The target is a putative VRR-NUC domain-containing protein from a viral metagenome.

Target sequence: MRGEAVNEAEFTTLVIEMAKTFGWLVHHQRPGRMADGRWRSSIQGHKGFPDLVLVHPQKYKLYFVELKSETGKLSTEQEYWRDAICVSLPYRWAIWRPSDLDEIEEVLRNG

Starting nanobody, numbered sequentially along the chain: QVQLQESGGGLVQAGGSLRLSCAASGNISVRSDMGWYRQAPGKEREFVAAIYRAGSTDYADSVKGRFTISRDNAKNTVYLQMNSLKPEDTAVYYCASLVSPYWGQGTQVTVSS

Here is the predicted structure of the unmutated complex.
């Protein structure tokens, strides 16, 4: 593993490419450039939705994943989404950080 | 397959305390993000507490101020200290990795009036 210098954007890219390699469909919502030139999430609904949705169509697995730096914390909105998802779909919400990369690979490989 | 083993449950009077333990195997490091869930009879499983890699913690509103999550990295073990227990805390308690989808069989906590 490259160690602690991996920034969140590099980590995000690595996770997405690994997931695709192991056969997962990946949805990643990114900020869009608005007509006024600012970068904003173009969403309708509640803030704090997880960064990724991963679906493996052959293994029938689904994850909602927050991606964080080593010290990143959940926002209040992200905590609300975690709690709601965990009640409705136990074991379908995860939080991943660069230091988890070996475990992440195992999850994605074994489904 | 099971890489998390919960223990420490039992029968306790309201107002009492219990400490739950969760021993993780070498494949799961408790230095990563870890949590506790519970499921009462006839109810959905719910989030109880989390401890994150940097040491911050998070709690469900129903347990804040009464429960404390902690860990011992040398023993690869996560703990849930439960104080001021109420009958409503009666449930099977499950330790979980928030990184990997592994969980144990749980440990029963029963709080009598």
């Amino acid at each position: 593993m490259r160690g602690e210098a991996v920034n969140e954007a590099e980590f995000t890219t690595l996770v997405i490419e690994m997931a695709k390699t192991f056969g997962w469909l990946v949805h990643h919502q990114r900020p869009g450039r608005m007509a006024d030139g600012r970068w904003r999430s173009s969403i309708q609904g509640h803030k704090g939705f997880p960064d990724l949705v991963l679906v493996h169509p052959q293994k029938y697995k689904l994850y909602f994943v927050e991606l964080k730096s080593e010290t990143g914390k959940l926002s209040t909105e992200q905590e609300y989404w975690r709690d709601a998802i965990c009640v409705s779909l136990p074991y379908r919400w995860a939080i991943w950080r660069p230091s988890d990369l070996d475990e992440i690979e195992e999850v994605l490989r074994n489904g | 397959q099971v890489q998390l083993q919960e223990s420490g449950g039992g029968l306790v009077q309201a107002g009492g305390s219990l400490r739950l333990s969760c021993a993780a195997s070498g494949n799961i490091s408790v230095r990563s993000d870890m949590g506790w869930y519970r499921q009462a009879p006839g109810k959905e499983r719910e989030f109880v507490a989390a401890i994150y890699r940097a040491g911050s913690t998070d709690y469900a509103d129903s347990v804040k101020g009464r429960f404390t999550i902690s860990r011992d990295n040398a023993k690869n073990t996560v703990y849930l200290q439960m104080n001021s227990l109420k009958p409503e805390d009666t449930a099977v308690y499950y330790c979980a990795s928030l990184v990997s989808p592994y969980w144990g069989q749980g440990t029963q906590v029963t709080v009598s009036s």

Every structure and every effect on binding described here is a computational prediction, not a measurement.

## Step 1: Y52H, R53Y and L98P

When it comes to Y52H, R53Y and L98P, predicted binding gets much worse. In the starting design, which remains the current lead, Y52 hydrogen-bonds to target R82, R53 forms a salt bridge with target E70, and L98 makes a backbone hydrogen bond with target I95. Tyrosine lacks arginine's charge and proline has no backbone NH, so several links may suffer. The variant has no reliable pose to show which.

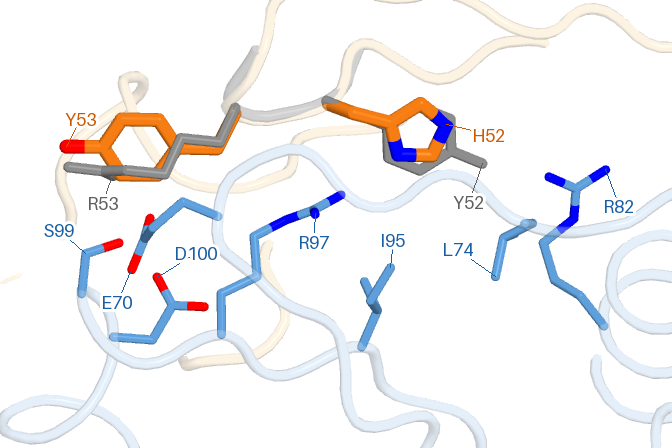
R53Y and Y52H laid onto the earlier pose near target E70, R82 and R97, with old side chains gray, new ones orange and target residues blue. Dashes in these pictures mark polar contacts in a single prediction; some don't hold up in repeat predictions, and the text doesn't count them.

## Step 2: L98Q and P101N

With L98Q and P101N, affinity will probably decrease. The lead's P101 rests against target Y63 and V107, and L98 lies along the target strand carrying I95. Polar amides may suit these hydrophobic surroundings poorly, though the model cannot place the variant with confidence.

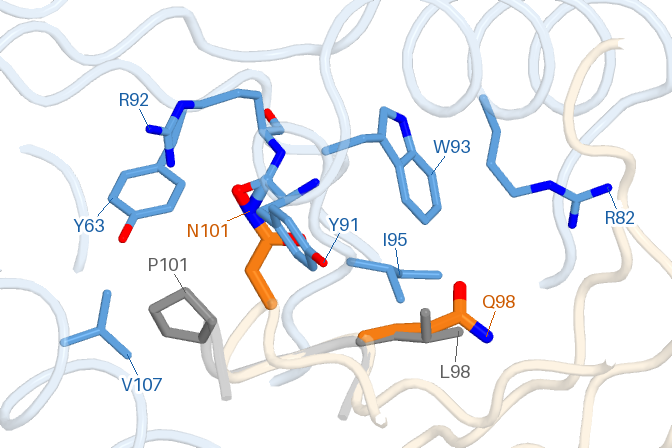
P101N and L98Q near target Y63, W93, I95 and V107.

## Step 3: D58S, L98I and P101A

The combination of D58S, L98I and P101A is predicted to be strongly unfavorable. Serine gives up the charge with which D58 pairs with target R82, isoleucine adds a branch beside the backbone link to target I95, and alanine shrinks position 101. With the docking uncertain, these effects cannot be separated.

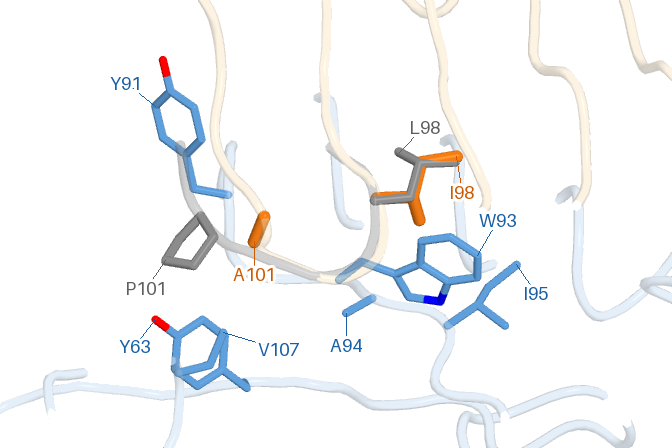
L98I and P101A near target Y63, W93 and I95.

## Step 4: D33E, D58T and Y102G

Variant D33E, D58T, Y102G shows a computed loss in affinity and no dependable pose. The lead's D33 touches target I95 and forms a salt bridge with target R97. Glutamate keeps that charge at a longer reach, while threonine removes the charge at 58. Y102 has no lasting contact to lose, but glycine could loosen CDR3.

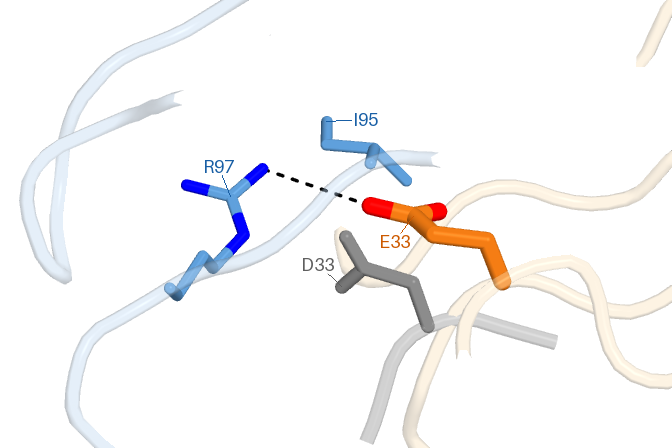
D33E beside target I95 and R97.

## Step 5: D33W, Y52F and Y102L

According to the structural model, D33W, Y52F and Y102L together sharply decrease binding. Tryptophan puts a bulky neutral ring where an acid meets target R97, and phenylalanine lacks the hydroxyl for bonding to target R82. Either could contribute, but the variant's placement is too uncertain to tell.

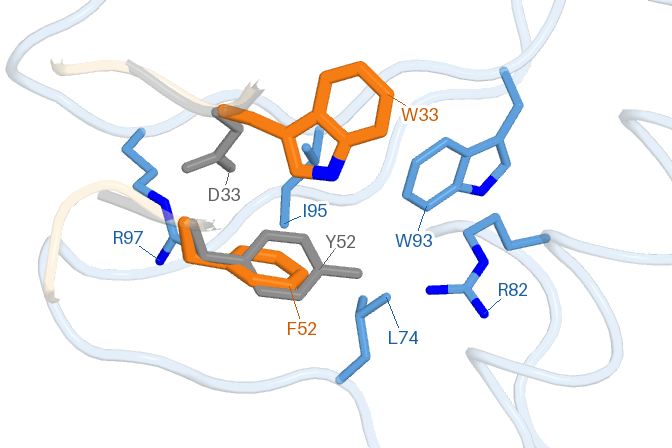
D33W and Y52F laid onto the earlier pose near target R82, I95 and R97.

## Step 6: Y102Q

When it comes to Y102Q, predicted binding stays about where it was. The tyrosine has no stable partner, and the glutamine only grazes target Y91. Nearby, binder S100 loses its hydrogen bond to target E103, and P101 trades target V107 for Y91. The side chain at 102 seems to contribute little, and the lead keeps its tyrosine.

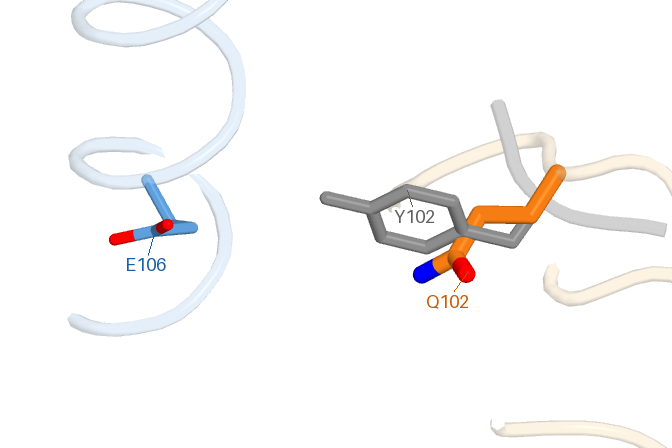
Y102Q with target E106.

## Step 7: D58W and L98I

With D58W and L98I, affinity will probably fall steeply. The lead's D58 sits between attraction to target R82 and repulsion from target E79. Tryptophan removes both and adds considerable bulk. No credible pose emerges, and the isoleucine at 98 could be equally responsible.

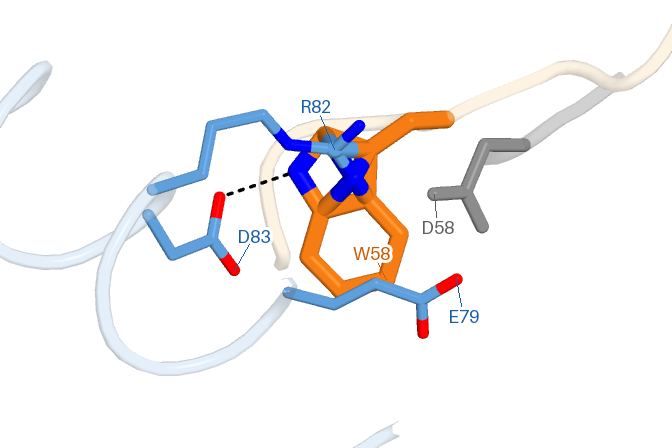
D58W near target E79, R82 and D83.

## Step 8: Y52E and L98V

Pairing Y52E with L98V is highly unfavorable in the model. Glutamate might in principle pair with target R82, but it is shorter than tyrosine and adds an acid near binder D33 and D58. Valine offers less hydrophobic surface beside target I95. Both explanations are tentative, as the complex is poorly defined.

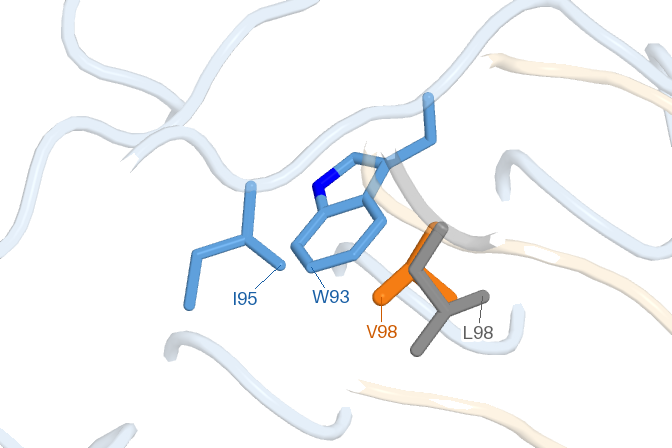
L98V beside target W93 and I95.

## Step 9: I28H, R53W and Y102K

Variant I28H, R53W, Y102K shows a large predicted loss in affinity, with no trustworthy pose. I28 only brushes target E103, and Y102 is peripheral. R53 has the most to lose: besides pairing with target E70, it lies against target R97 and hydrogen-bonds to S99. That makes R53W the likeliest cause, although it is not tested alone.

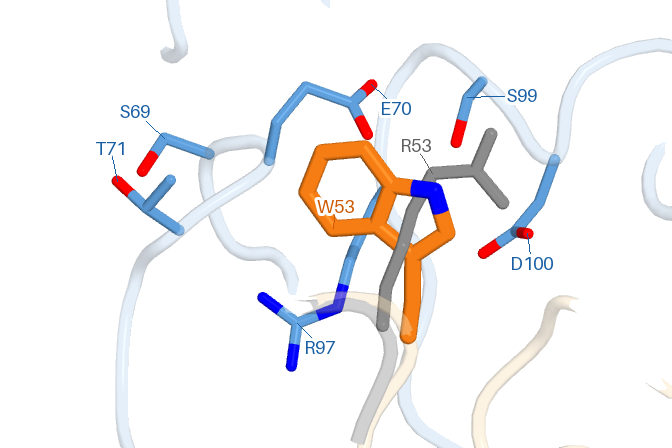
R53W laid onto the earlier pose near target E70, R97 and S99.

## Step 10: I28L, L98M and S100Y

According to the structural model, I28L, L98M and S100Y leave binding essentially unaffected. M98 keeps the backbone bond to target I95 and packs against W93 and I95. Y100 swaps serine's hydrogen bond to target E103 for one to E106, and also touches V107. L28 makes no lasting contact. The extra contacts bring no net gain, so the lead is unchanged, but 98 and 100 appear to have room for larger residues.

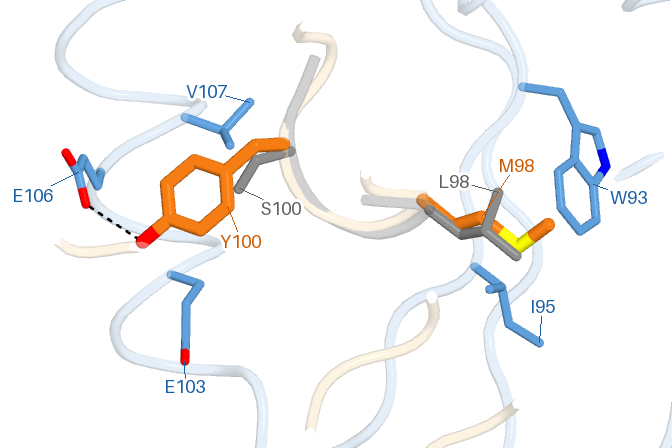
L98M and S100Y near target W93, I95, E103 and E106.

## Step 11: D33P and L98I

When it comes to D33P and L98I, modelled binding gets far worse, and the docking becomes unreliable. Proline removes the salt bridge to target R97 and constrains the CDR1 backbone. Every variant with isoleucine or valine at 98 has fared badly, hinting that branching near the backbone is unwelcome, but each carries other substitutions.

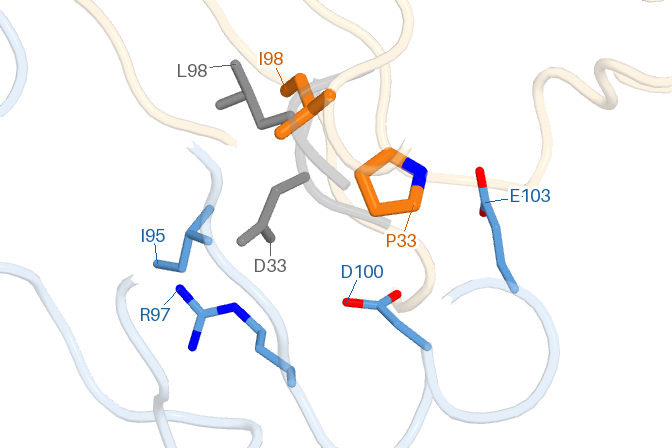
D33P and L98I near target I95, R97 and D100.

## Step 12: D33I, R53P and L98F

With D33I, R53P and L98F, affinity is expected to drop sharply. The salt bridges to target R97 and E70 both lose their binder partners, which could explain why no convincing pose is found. Against that background, the result says little about phenylalanine at 98.

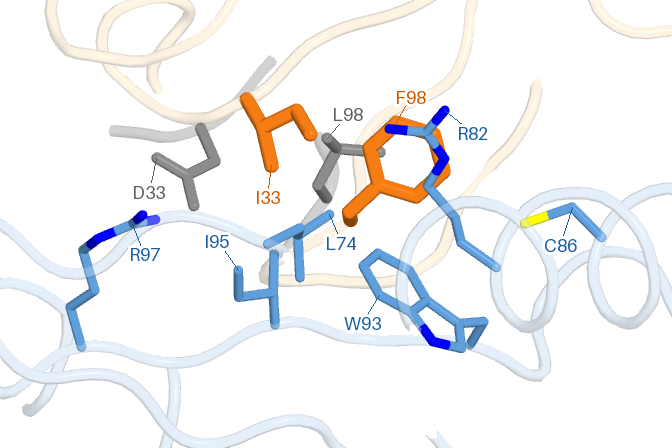
L98F and D33I near target W93, I95 and R97.

## Step 13: Y52K and S100Q

Combining Y52K with S100Q is predicted to be favorable, and the variant becomes the current lead. K52 loses the hydrogen bond to target R82 and only skims G72, K73 and R97. Q100 trades a hydrogen bond to target E103 for light contact with Y63, E103 and V107.

These weak contacts do not explain the gain. Elsewhere, binder R53 adds a salt bridge to target E103 and P101 reaches target Y91, while D58 loses its bridge to target R82. The interface may settle differently, and neither substitution can be credited alone.

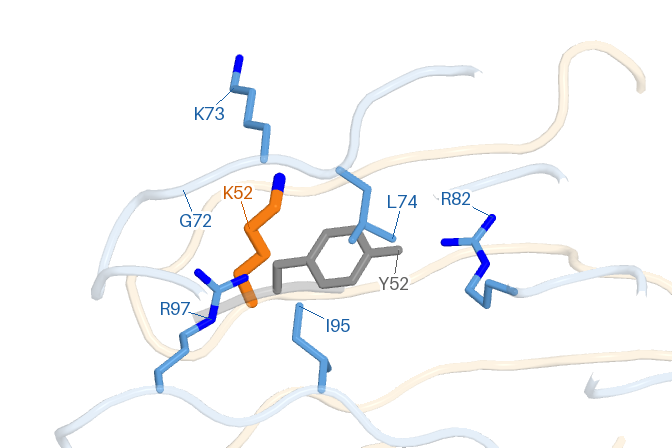
Y52K near target G72, K73, R82 and R97.

## Step 14: S29K, K52Y and L98W

Variant S29K, K52Y, L98W shows a computed gain in affinity and takes over as lead, with Q100 retained. Restoring Y52 restores the hydrogen bond to target R82. W98 keeps the backbone bond to target I95 and spreads its ring against R82, W93 and I95. K29, like the serine before it, only grazes target E103. Fuller packing at 98 is a plausible contributor, though the three substitutions are not separated.

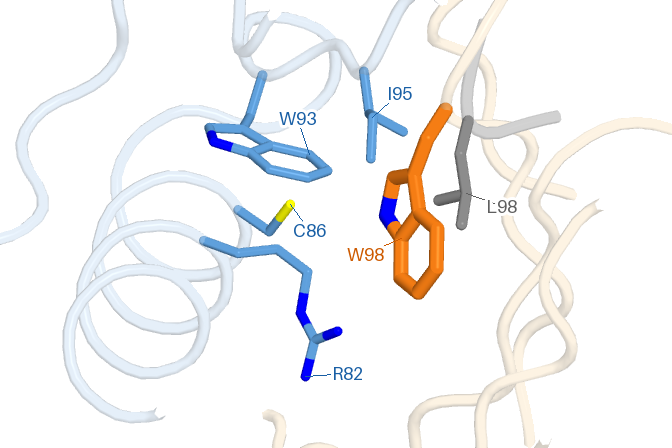
L98W among target R82, C86, W93 and I95.

## Step 15: R31T, S56N and P101A

According to the structural model, R31T, S56N and P101A leave binding about the same, so none is carried forward. T31 loses arginine's salt bridge to target E103, and N56 gains a faint contact with target K73. A101 still packs against target Y63 and Y91 but no longer reaches A94. Alanine at 101 thus seems tolerable here, and the R31 bridge dispensable.

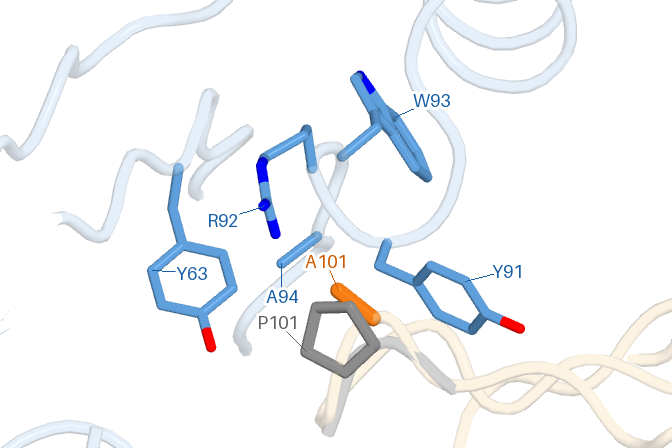
P101A near target Y63, Y91 and A94.

## Step 16: K29S, Q100L and P101G

When it comes to K29S, Q100L and P101G, predicted binding gets much worse. Position 29 touches target E103 lightly either way, and L100 leans on E103 where glutamine met V107. The clearest change is at 101, where glycine gives up packing against target Y63 and A94 and scarcely reaches Y91. Since alanine is tolerated in step 15, losing the side chain entirely and loosening the loop may be the main cost.

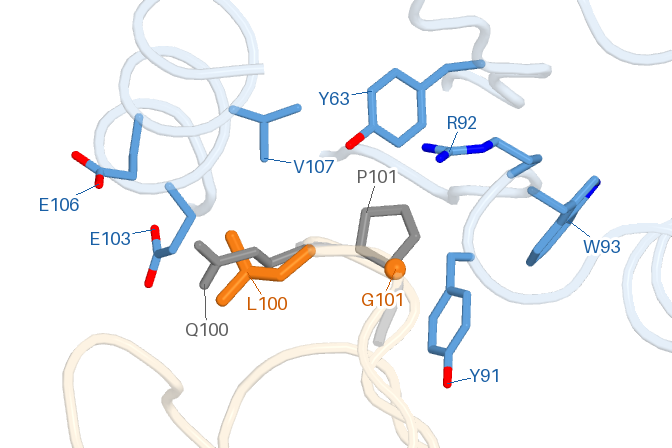
P101G and Q100L near target Y63, Y91, E103 and V107.

## Step 17: N27D and Y52F

With N27D and Y52F, affinity will probably decrease. N27 hydrogen-bonds to target E106, whereas aspartate sets a negative charge beside that acid. F52 loses the hydrogen bond to target R82 and only brushes R97. Step 13 improves without that bond, so the repulsion at 27 may matter more, though both could contribute.

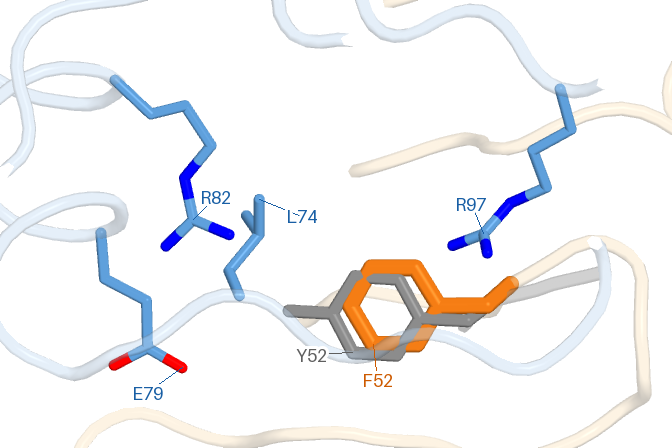
Y52F near target L74, R82 and R97.

## Step 18: W98Y

On its own, W98Y is favorable in the model and gives a new lead. Tyrosine keeps tryptophan's packing against target R82, W93 and I95, along with the backbone bond. The differences lie elsewhere: binder K29 now forms a salt bridge with target E103 and Y52 packs against target I95, while V99 loses its packing on target W96 and Q100 on V107. The smaller ring may let the surrounding loops seat better.

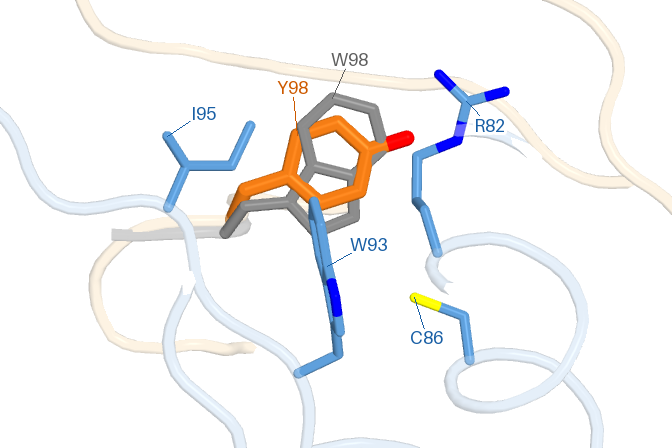
W98Y among target R82, C86, W93 and I95.

## Step 19: D33S and P101Y

Variant D33S, P101Y shows a large predicted loss in affinity, and the lead stands. S33 escapes a repulsion from target D100, but loses the salt bridge to R97 and most of its contact with I95. Y101 reaches further than proline, adding target W96 and V107 and a hydrogen bond to the backbone of target F64. Meanwhile, binder K29 and R53 lose their bridges to target E103 and E70. The added packing apparently cannot offset the lost charge pairs, and the larger ring may itself displace the binder.

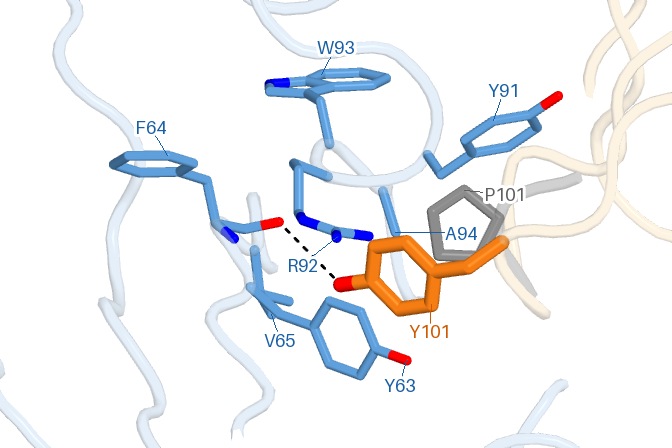
P101Y near target Y63, F64, Y91 and W93.

## What this target wants

The best design overall is the lead from step 18, which differs from the start by S29K, L98Y and S100Q. Its predicted binding is far better, and its interface is modelled with confidence.

Final nanobody: QVQLQESGGGLVQAGGSLRLSCAASGNIKVRSDMGWYRQAPGKEREFVAAIYRAGSTDYADSVKGRFTISRDNAKNTVYLQMNSLKPEDTAVYYCASYVQPYWGQGTQVTVSS

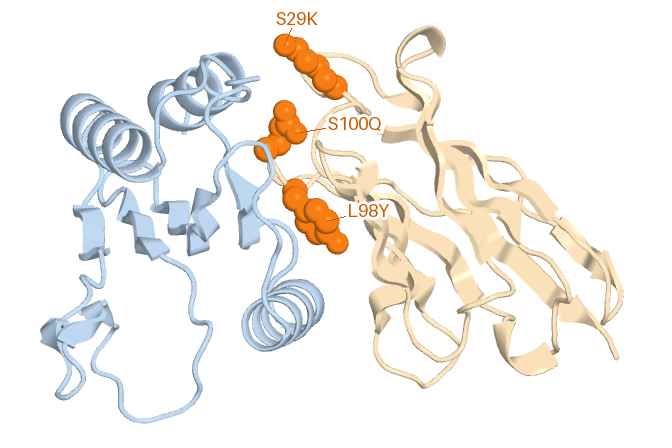
The final complex, with the target pale blue, the binder pale orange and side chains that differ from the start as orange spheres.

The predictions favor a CDR3 that makes backbone hydrogen bonds from binder positions 98 and 99 to target I95 and W96. Position 98 does best with an aromatic side chain against target R82, W93 and I95, with tyrosine preferred to tryptophan. Position 101 suits a compact residue, proline or possibly alanine, against target Y63 and Y91. Positions 100 and 102 seem more permissive. Framework residues Y37, F47 and W103 add packing around target R82, C86 and Y91.

Around this core, the predictions favor complementary charges: binder D33 for target R97, R53 for target E70 and D100, and K29 for target E103. Binder D58 and Y52 both engage target R82, although one improved design does without these links. A neutral hydrogen-bonding residue at 27 suits target E106.

The models argue against replacing D33, R53 or D58, placing an acid at 27, putting proline, isoleucine or valine at 98, and using glycine or a bulky ring at 101. These cautions all come from combined substitutions, so they are less certain than the preference for tyrosine over tryptophan at 98.